The starting design was a 65-residue minibinder set against a DUF2993 domain-containing protein from unclassified Luteitalea. All structures and effects on binding described here were computed, not measured.

Target sequence: MALLDRLRAELETGGARMAGAHVRVRLPLRQGLIDGLLAHLPGVPAGLAVALGPQLQVQVRYGGLHANARIRPSATLRPRPELTVELASQLVAWGLRTVALPPFVRLDGRLVRVALDQGPLHALAPLWRHVRSLTFIPTTDGLEVDLEARVDPEAPR

Starting binder: NEVLVEVERTFPKRFSLGDKVFVFDKPVTVRVTVTDDGVETEANADDISELIEATKQLALAIVNN

The binder's first strand lay alongside a target strand, with binder E6, E8 and T10 forming backbone hydrogen bonds to target R26, R24 and H22. Binder E2 and V3 held target R30. On the binder's helix, L58, A61 and I62 rested against the target's N-terminal helix, and I62 also reached target V25. Each candidate was a single replacement in the incumbent, the best design up to that point.

## Candidate 1: Q57->D

Q57, on the binder's helix, only grazed target R6. Introducing Q57->D was predicted to raise binding, and the candidate became the incumbent. The aspartate formed a salt bridge with R6. Opposite charges suited this pairing, although the bridge may not have been the whole reason for the gain.

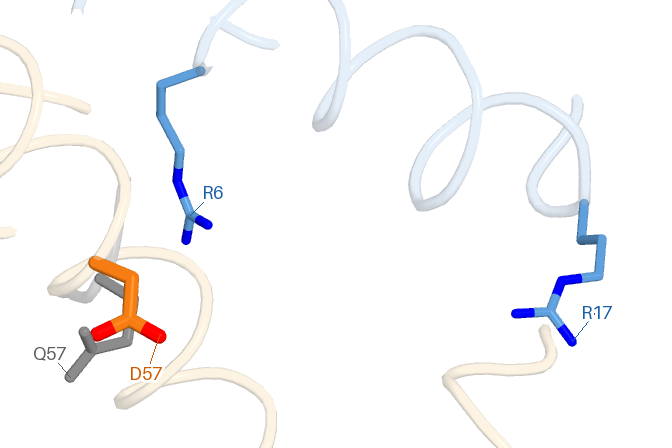
Q57->D beside target R6 and R17, with the old side chain gray, the new one orange and target residues blue. Dashes in these pictures mark polar contacts in a single prediction; the text goes by what most predictions agree on, which may be fewer bonds.

## Candidate 2: I62->V

I62, further along the binder's helix, lay against target L3 and V25. The computed effect of I62->V was to weaken binding, and it was dropped. Valine kept L3 but lost V25, suggesting that a side chain one carbon smaller could not span this hydrophobic patch.

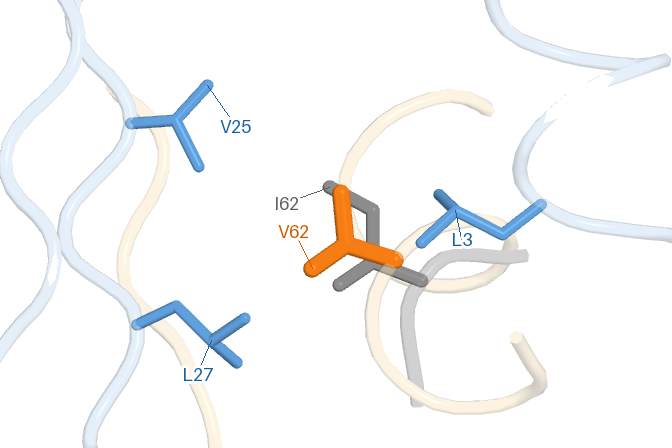
I62->V with target L3, V25 and L27.

## Candidate 3: I62->L

I62->L changed the shape of the same link to target L3 and V25 without changing its size. Set against the incumbent, the variant was predicted to bind more weakly and was discarded. It yielded no reliable pose. Together with the valine result, this implied that both isoleucine's length and its branching near the backbone mattered.

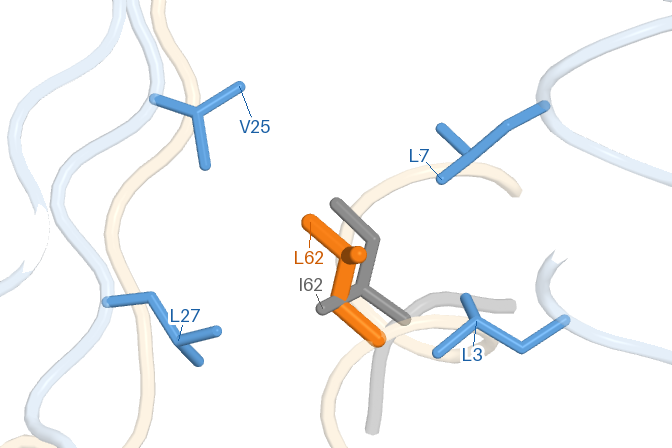
I62->L among target L3, L7, V25 and L27.

## Candidate 4: A61->E

The binder's helical A61 rested on target R6. For A61->E, expected binding was weaker than the incumbent's, so alanine stayed. The complex could not be modelled with confidence. Glutamate might seem a natural partner for arginine, but there may have been too little room for it.

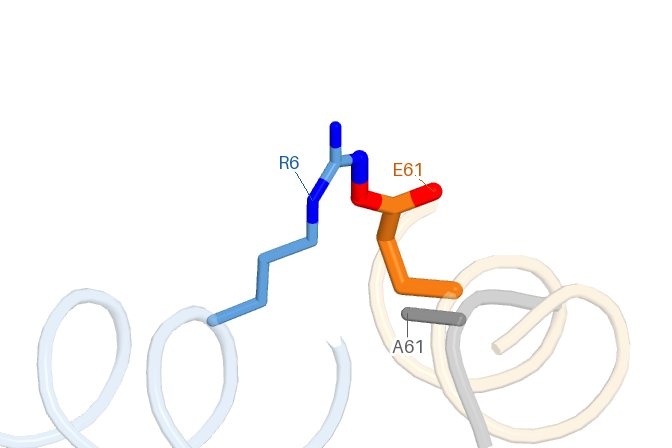
A61->E next to target R6.

## Candidate 5: F15->Y

F15, on the binder's second strand, leaned on target M18. With F15->Y, predicted binding moved in no clear direction, and the incumbent stood. Tyrosine made a hydrogen bond to the backbone of target R17 in place of the M18 contact, while binder N65 gained contact with target L3. The polar gain may simply have offset the lost packing.

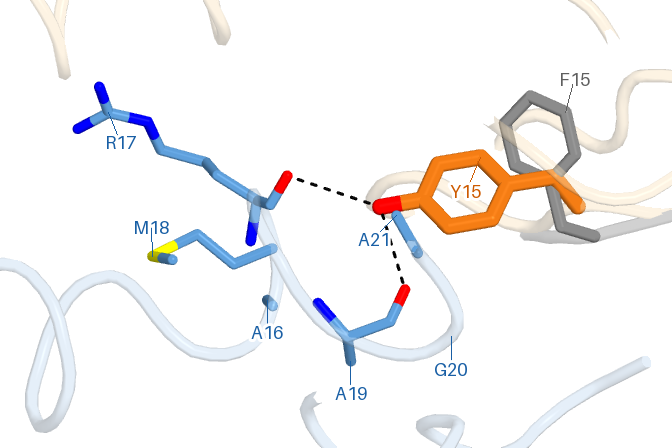
F15->Y near target A16 through A21, with the old binder laid onto the new pose.

## Candidate 6: E6->P

E6, on the binder's first strand, held target R26 through both a backbone hydrogen bond and a salt bridge. Carrying E6->P, the binder formed a far weaker predicted interaction than the incumbent, and the replacement was rejected. No dependable pose emerged. Proline lacks an amide hydrogen and restricts the backbone, so it probably disrupted the strand pairing.

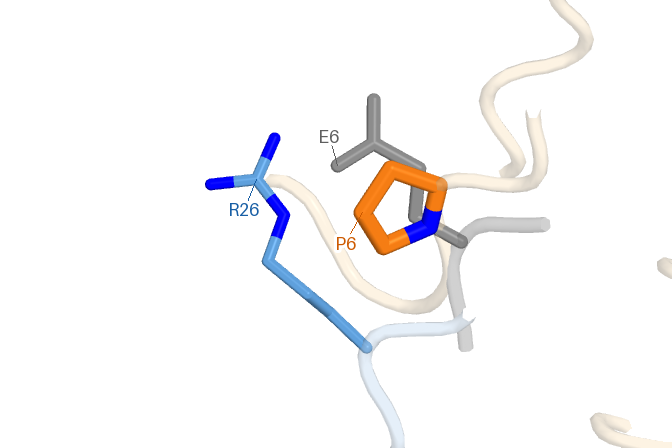
E6->P opposite target R26.

## Candidate 7: E6->M

E6->M put an uncharged chain at the same position facing target R26. Introducing it was predicted to leave binding essentially intact, and glutamate was retained. Methionine preserved the backbone bond and lay along R26 without a salt bridge. Binder N65 meanwhile traded its backbone bond to target A2 for packing against A2 and L3. Position 6 apparently depended more on its backbone than on its charge.

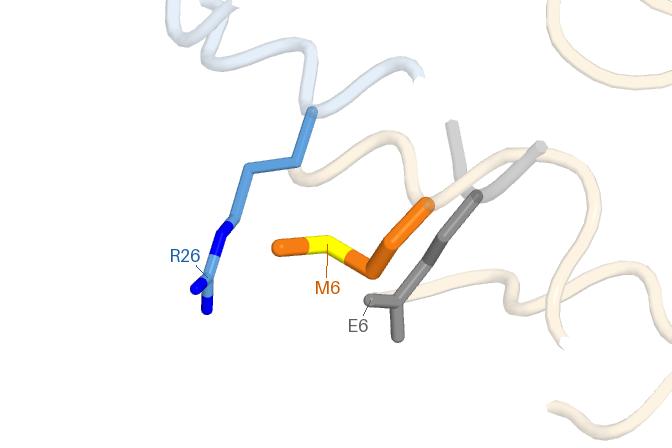
E6->M alongside target R26.

## Candidate 8: E8->Y

E8, on the binder's first strand, was bonded backbone to backbone with target R24. In the model, E8->Y weakened binding greatly, and it was set aside. The variant's placement was too uncertain to read contacts from. A rigid, uncharged ring may have suited the surroundings of target R24 and R26 less well than a flexible acid.

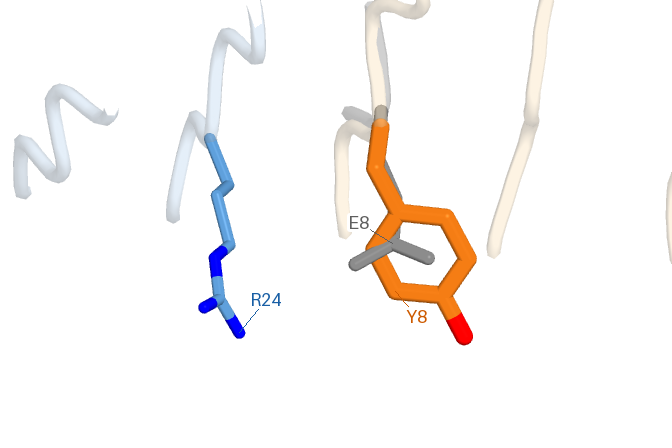
E8->Y facing target R24.

## Candidate 9: E8->W

E8->W brought a larger ring to the same pairing with target R24. Of variant and incumbent, the variant was the weaker predicted binder, so E8 remained. Again there was no trustworthy pose. The penalty was smaller than with tyrosine, so bulk alone could not account for the two results.

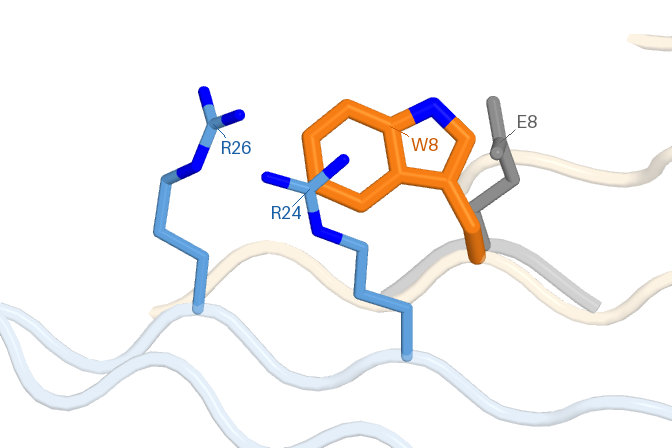
E8->W with target R24 and R26.

## Candidate 10: S16->A

S16, on the binder's second strand, brushed target R17 and M18. For S16->A, binding was expected to be on par with the incumbent's, and it was not adopted. Alanine only skimmed target A16, and binder N65 lost its backbone bond to target A2. The serine hydroxyl seemed to contribute little.

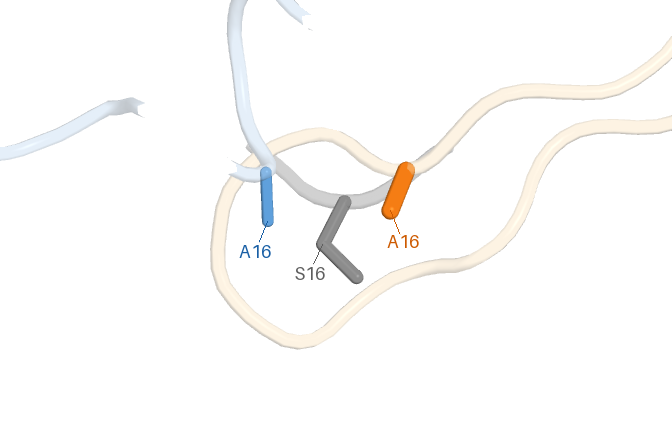
Binder S16->A near target A16.

## Candidate 11: F11->I

F11, late in the binder's first strand, sat against target M18. With F11->I, predicted binding went sharply downward, and phenylalanine was kept. No convincing pose was obtained. Isoleucine is also hydrophobic, so the broad, flat ring was probably what counted, either against the methionine or within the binder's own fold.

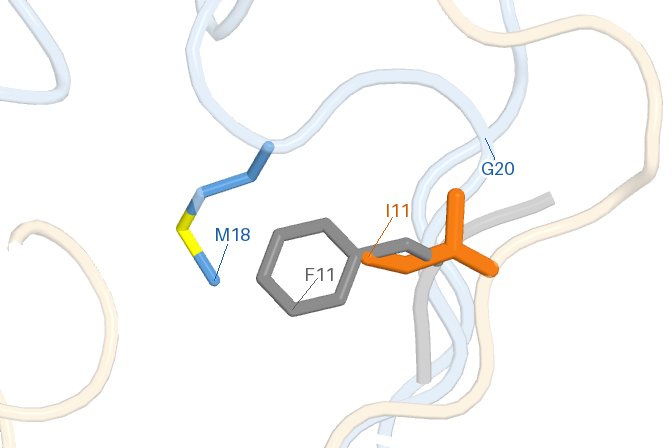
F11->I with target M18 and G20.

## Candidate 12: V5->S

V5, early in the binder's first strand, made a hydrophobic contact with target L27. Carrying V5->S, the binder had a much weaker computed interaction than the incumbent, which stayed in place. The variant could not be placed reliably. Serine is small, polar and less inclined to form strands, so it plausibly compromised both the leucine contact and the strand itself.

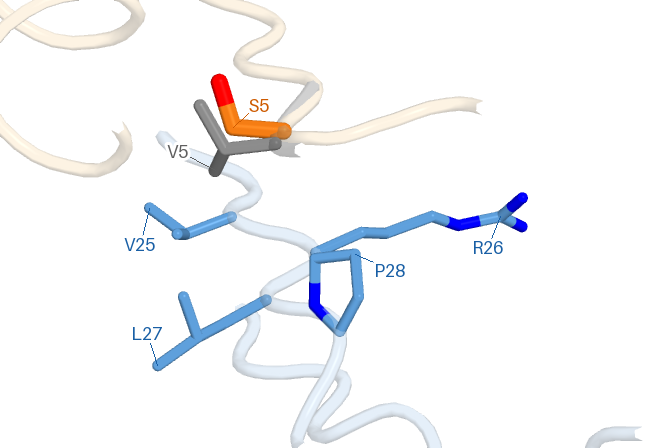
V5->S beside target V25, R26, L27 and P28.

## Candidate 13: D57->N

D57->N removed the charge from the binder's helical salt bridge to target R6. Introducing it was predicted to leave binding about where it was, and aspartate stayed. Asparagine lost the bridge and only just reached target E10, while binder N65 swapped its bond to target A2 for contact with L3. The bridge therefore looked dispensable, and the earlier gain over glutamine may have owed something to a shorter polar side chain.

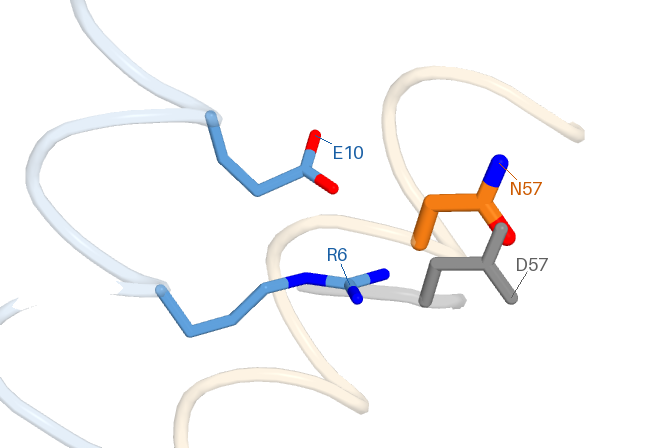
D57->N with target R6 and E10.

## Candidate 14: E8->D

E8->D kept the acid but shortened it at the binder's backbone pairing with target R24. Its modelled effect was to weaken binding, and it was not carried forward. The backbone bond survived and a salt bridge to target R26 appeared, although binder N65 lost its bond to target A2. These contacts did not readily explain the decline. Since both rings had also fared worse, glutamate's particular mix of length, charge and strand preference may have been needed.

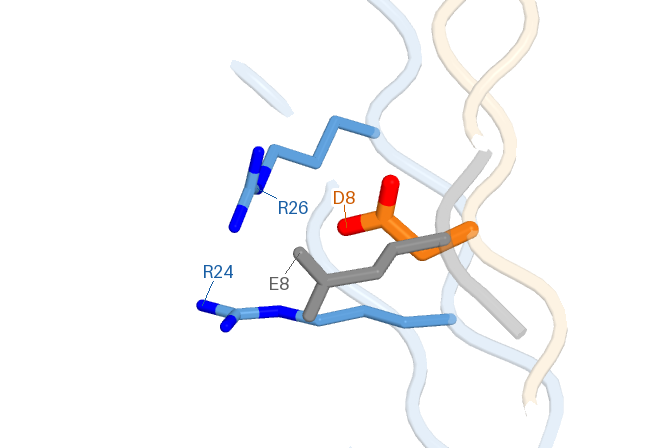
E8->D with target R24 and R26.

## Candidate 15: R9->I

R9, midway along the binder's first strand, lay on target V23 and formed a salt bridge with target E10. Compared with the incumbent, the R9->I variant was predicted to bind far more tightly, and it became the new incumbent.

Isoleucine kept the V23 contact and gave up the bridge, and the pose shifted. Binder L17 now nestled against target L3, L7 and E10. In exchange, binder A61 left target R6, I62 left target L3, and N65 lost its bond to target A2. A compact, strand-favoring hydrophobe probably suited V23 better than a long charged chain, and removing arginine may have let L17 settle onto the target's helix.

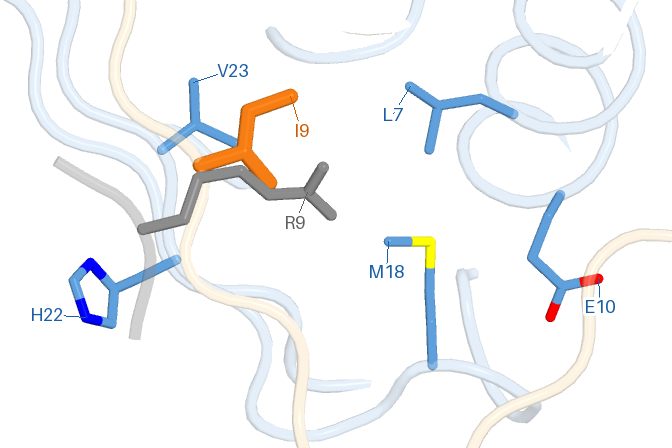
R9->I amid target L7, E10, M18, H22 and V23.

## Candidate 16: D57->L

In the shifted pose, the binder's helical D57 rested on target L4. For D57->L, expected binding was level with the new incumbent's, so aspartate was retained. Leucine also touched L4, while binder L58 lost that contact and binder F11 gained one with target M18. The two helical residues may merely have traded roles, leaving no net benefit from the added hydrophobicity.

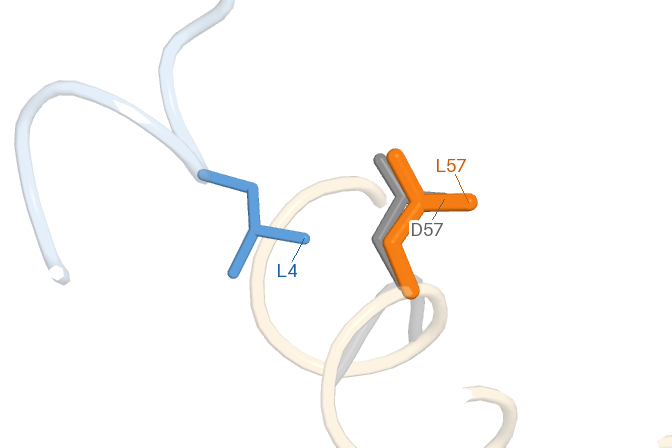
D57->L against target L4.

## Candidate 17: F15->L

F15, on the binder's second strand, still lay against target M18. With F15->L, predicted binding showed no real change, and the replacement was not kept. Leucine maintained the M18 contact, although binder F22 slipped off target L3 and N65 off target P120. As tyrosine had also been tolerated, this position seemed to accept various large, mostly nonpolar side chains.

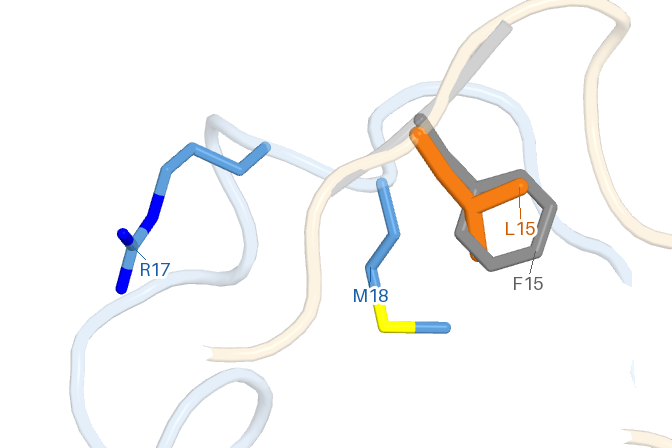
F15->L with target R17 and M18.

## Candidate 18: N65->F

N65, the binder's C-terminal residue, touched target P120 and hydrogen-bonded to target H122. Carrying N65->F, the binder formed a predicted interaction that roughly matched the incumbent's, and asparagine stayed. The ring kept P120 and reached target L37 but lost the hydrogen bond, probably an even exchange at a mobile chain end.

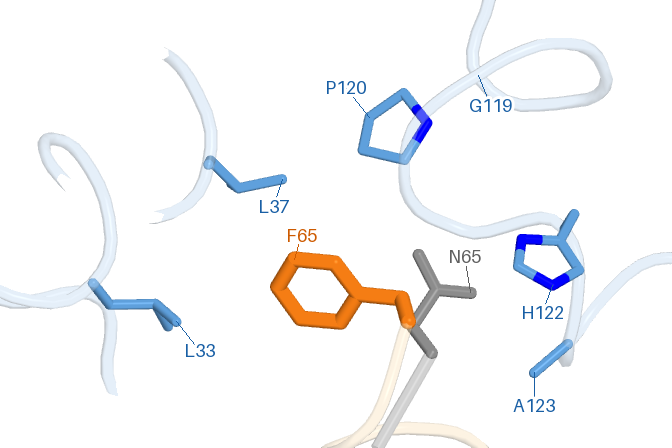
N65->F among target L33, L37, G119, P120, H122 and A123.

## The final design and the target's preferences

The best design overall carried R9->I/Q57->D. It was predicted to bind far better than the starting design, with a confidently modelled interface.

Final binder: NEVLVEVEITFPKRFSLGDKVFVFDKPVTVRVTVTDDGVETEANADDISELIEATKDLALAIVNN

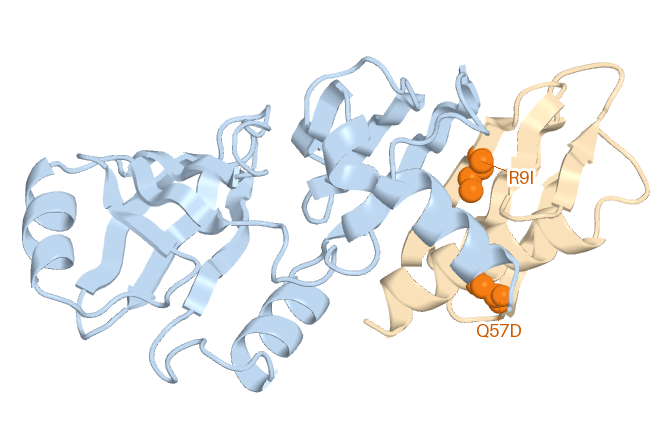
The final complex, with the target pale blue, the binder pale orange and the side chains that differ from the start shown as orange spheres.

The predictions favored a binder that paired its first strand with the target's, through backbone bonds from positions 6, 8 and 10 to target R26, R24 and H22. Between these, the hydrophobic binder residues V5, V7 and I9 met target L27, V25 and V23, with isoleucine at 9 giving the largest gain. Position 8 did best with glutamate, whereas position 6 accepted methionine as well. Phenylalanine was preferred at 11, and isoleucine at 62, which finally lay against target V25 and L124. Binder L17 covered the target's N-terminal helix, while the acids E2 and D19 paired with target R30 and R6, although these three were never varied.

Binder positions 15, 16 and 65 tolerated the replacements tried, and 57 was permissive once glutamine was gone. The predictions argued against proline in the paired strand, serine at 5, rings or aspartate at 8, isoleucine at 11, glutamate at 61, and valine or leucine at 62, all tested before the pose shifted. Overall, they favored intact backbone pairing and well-fitted hydrophobic side chains over additional salt bridges.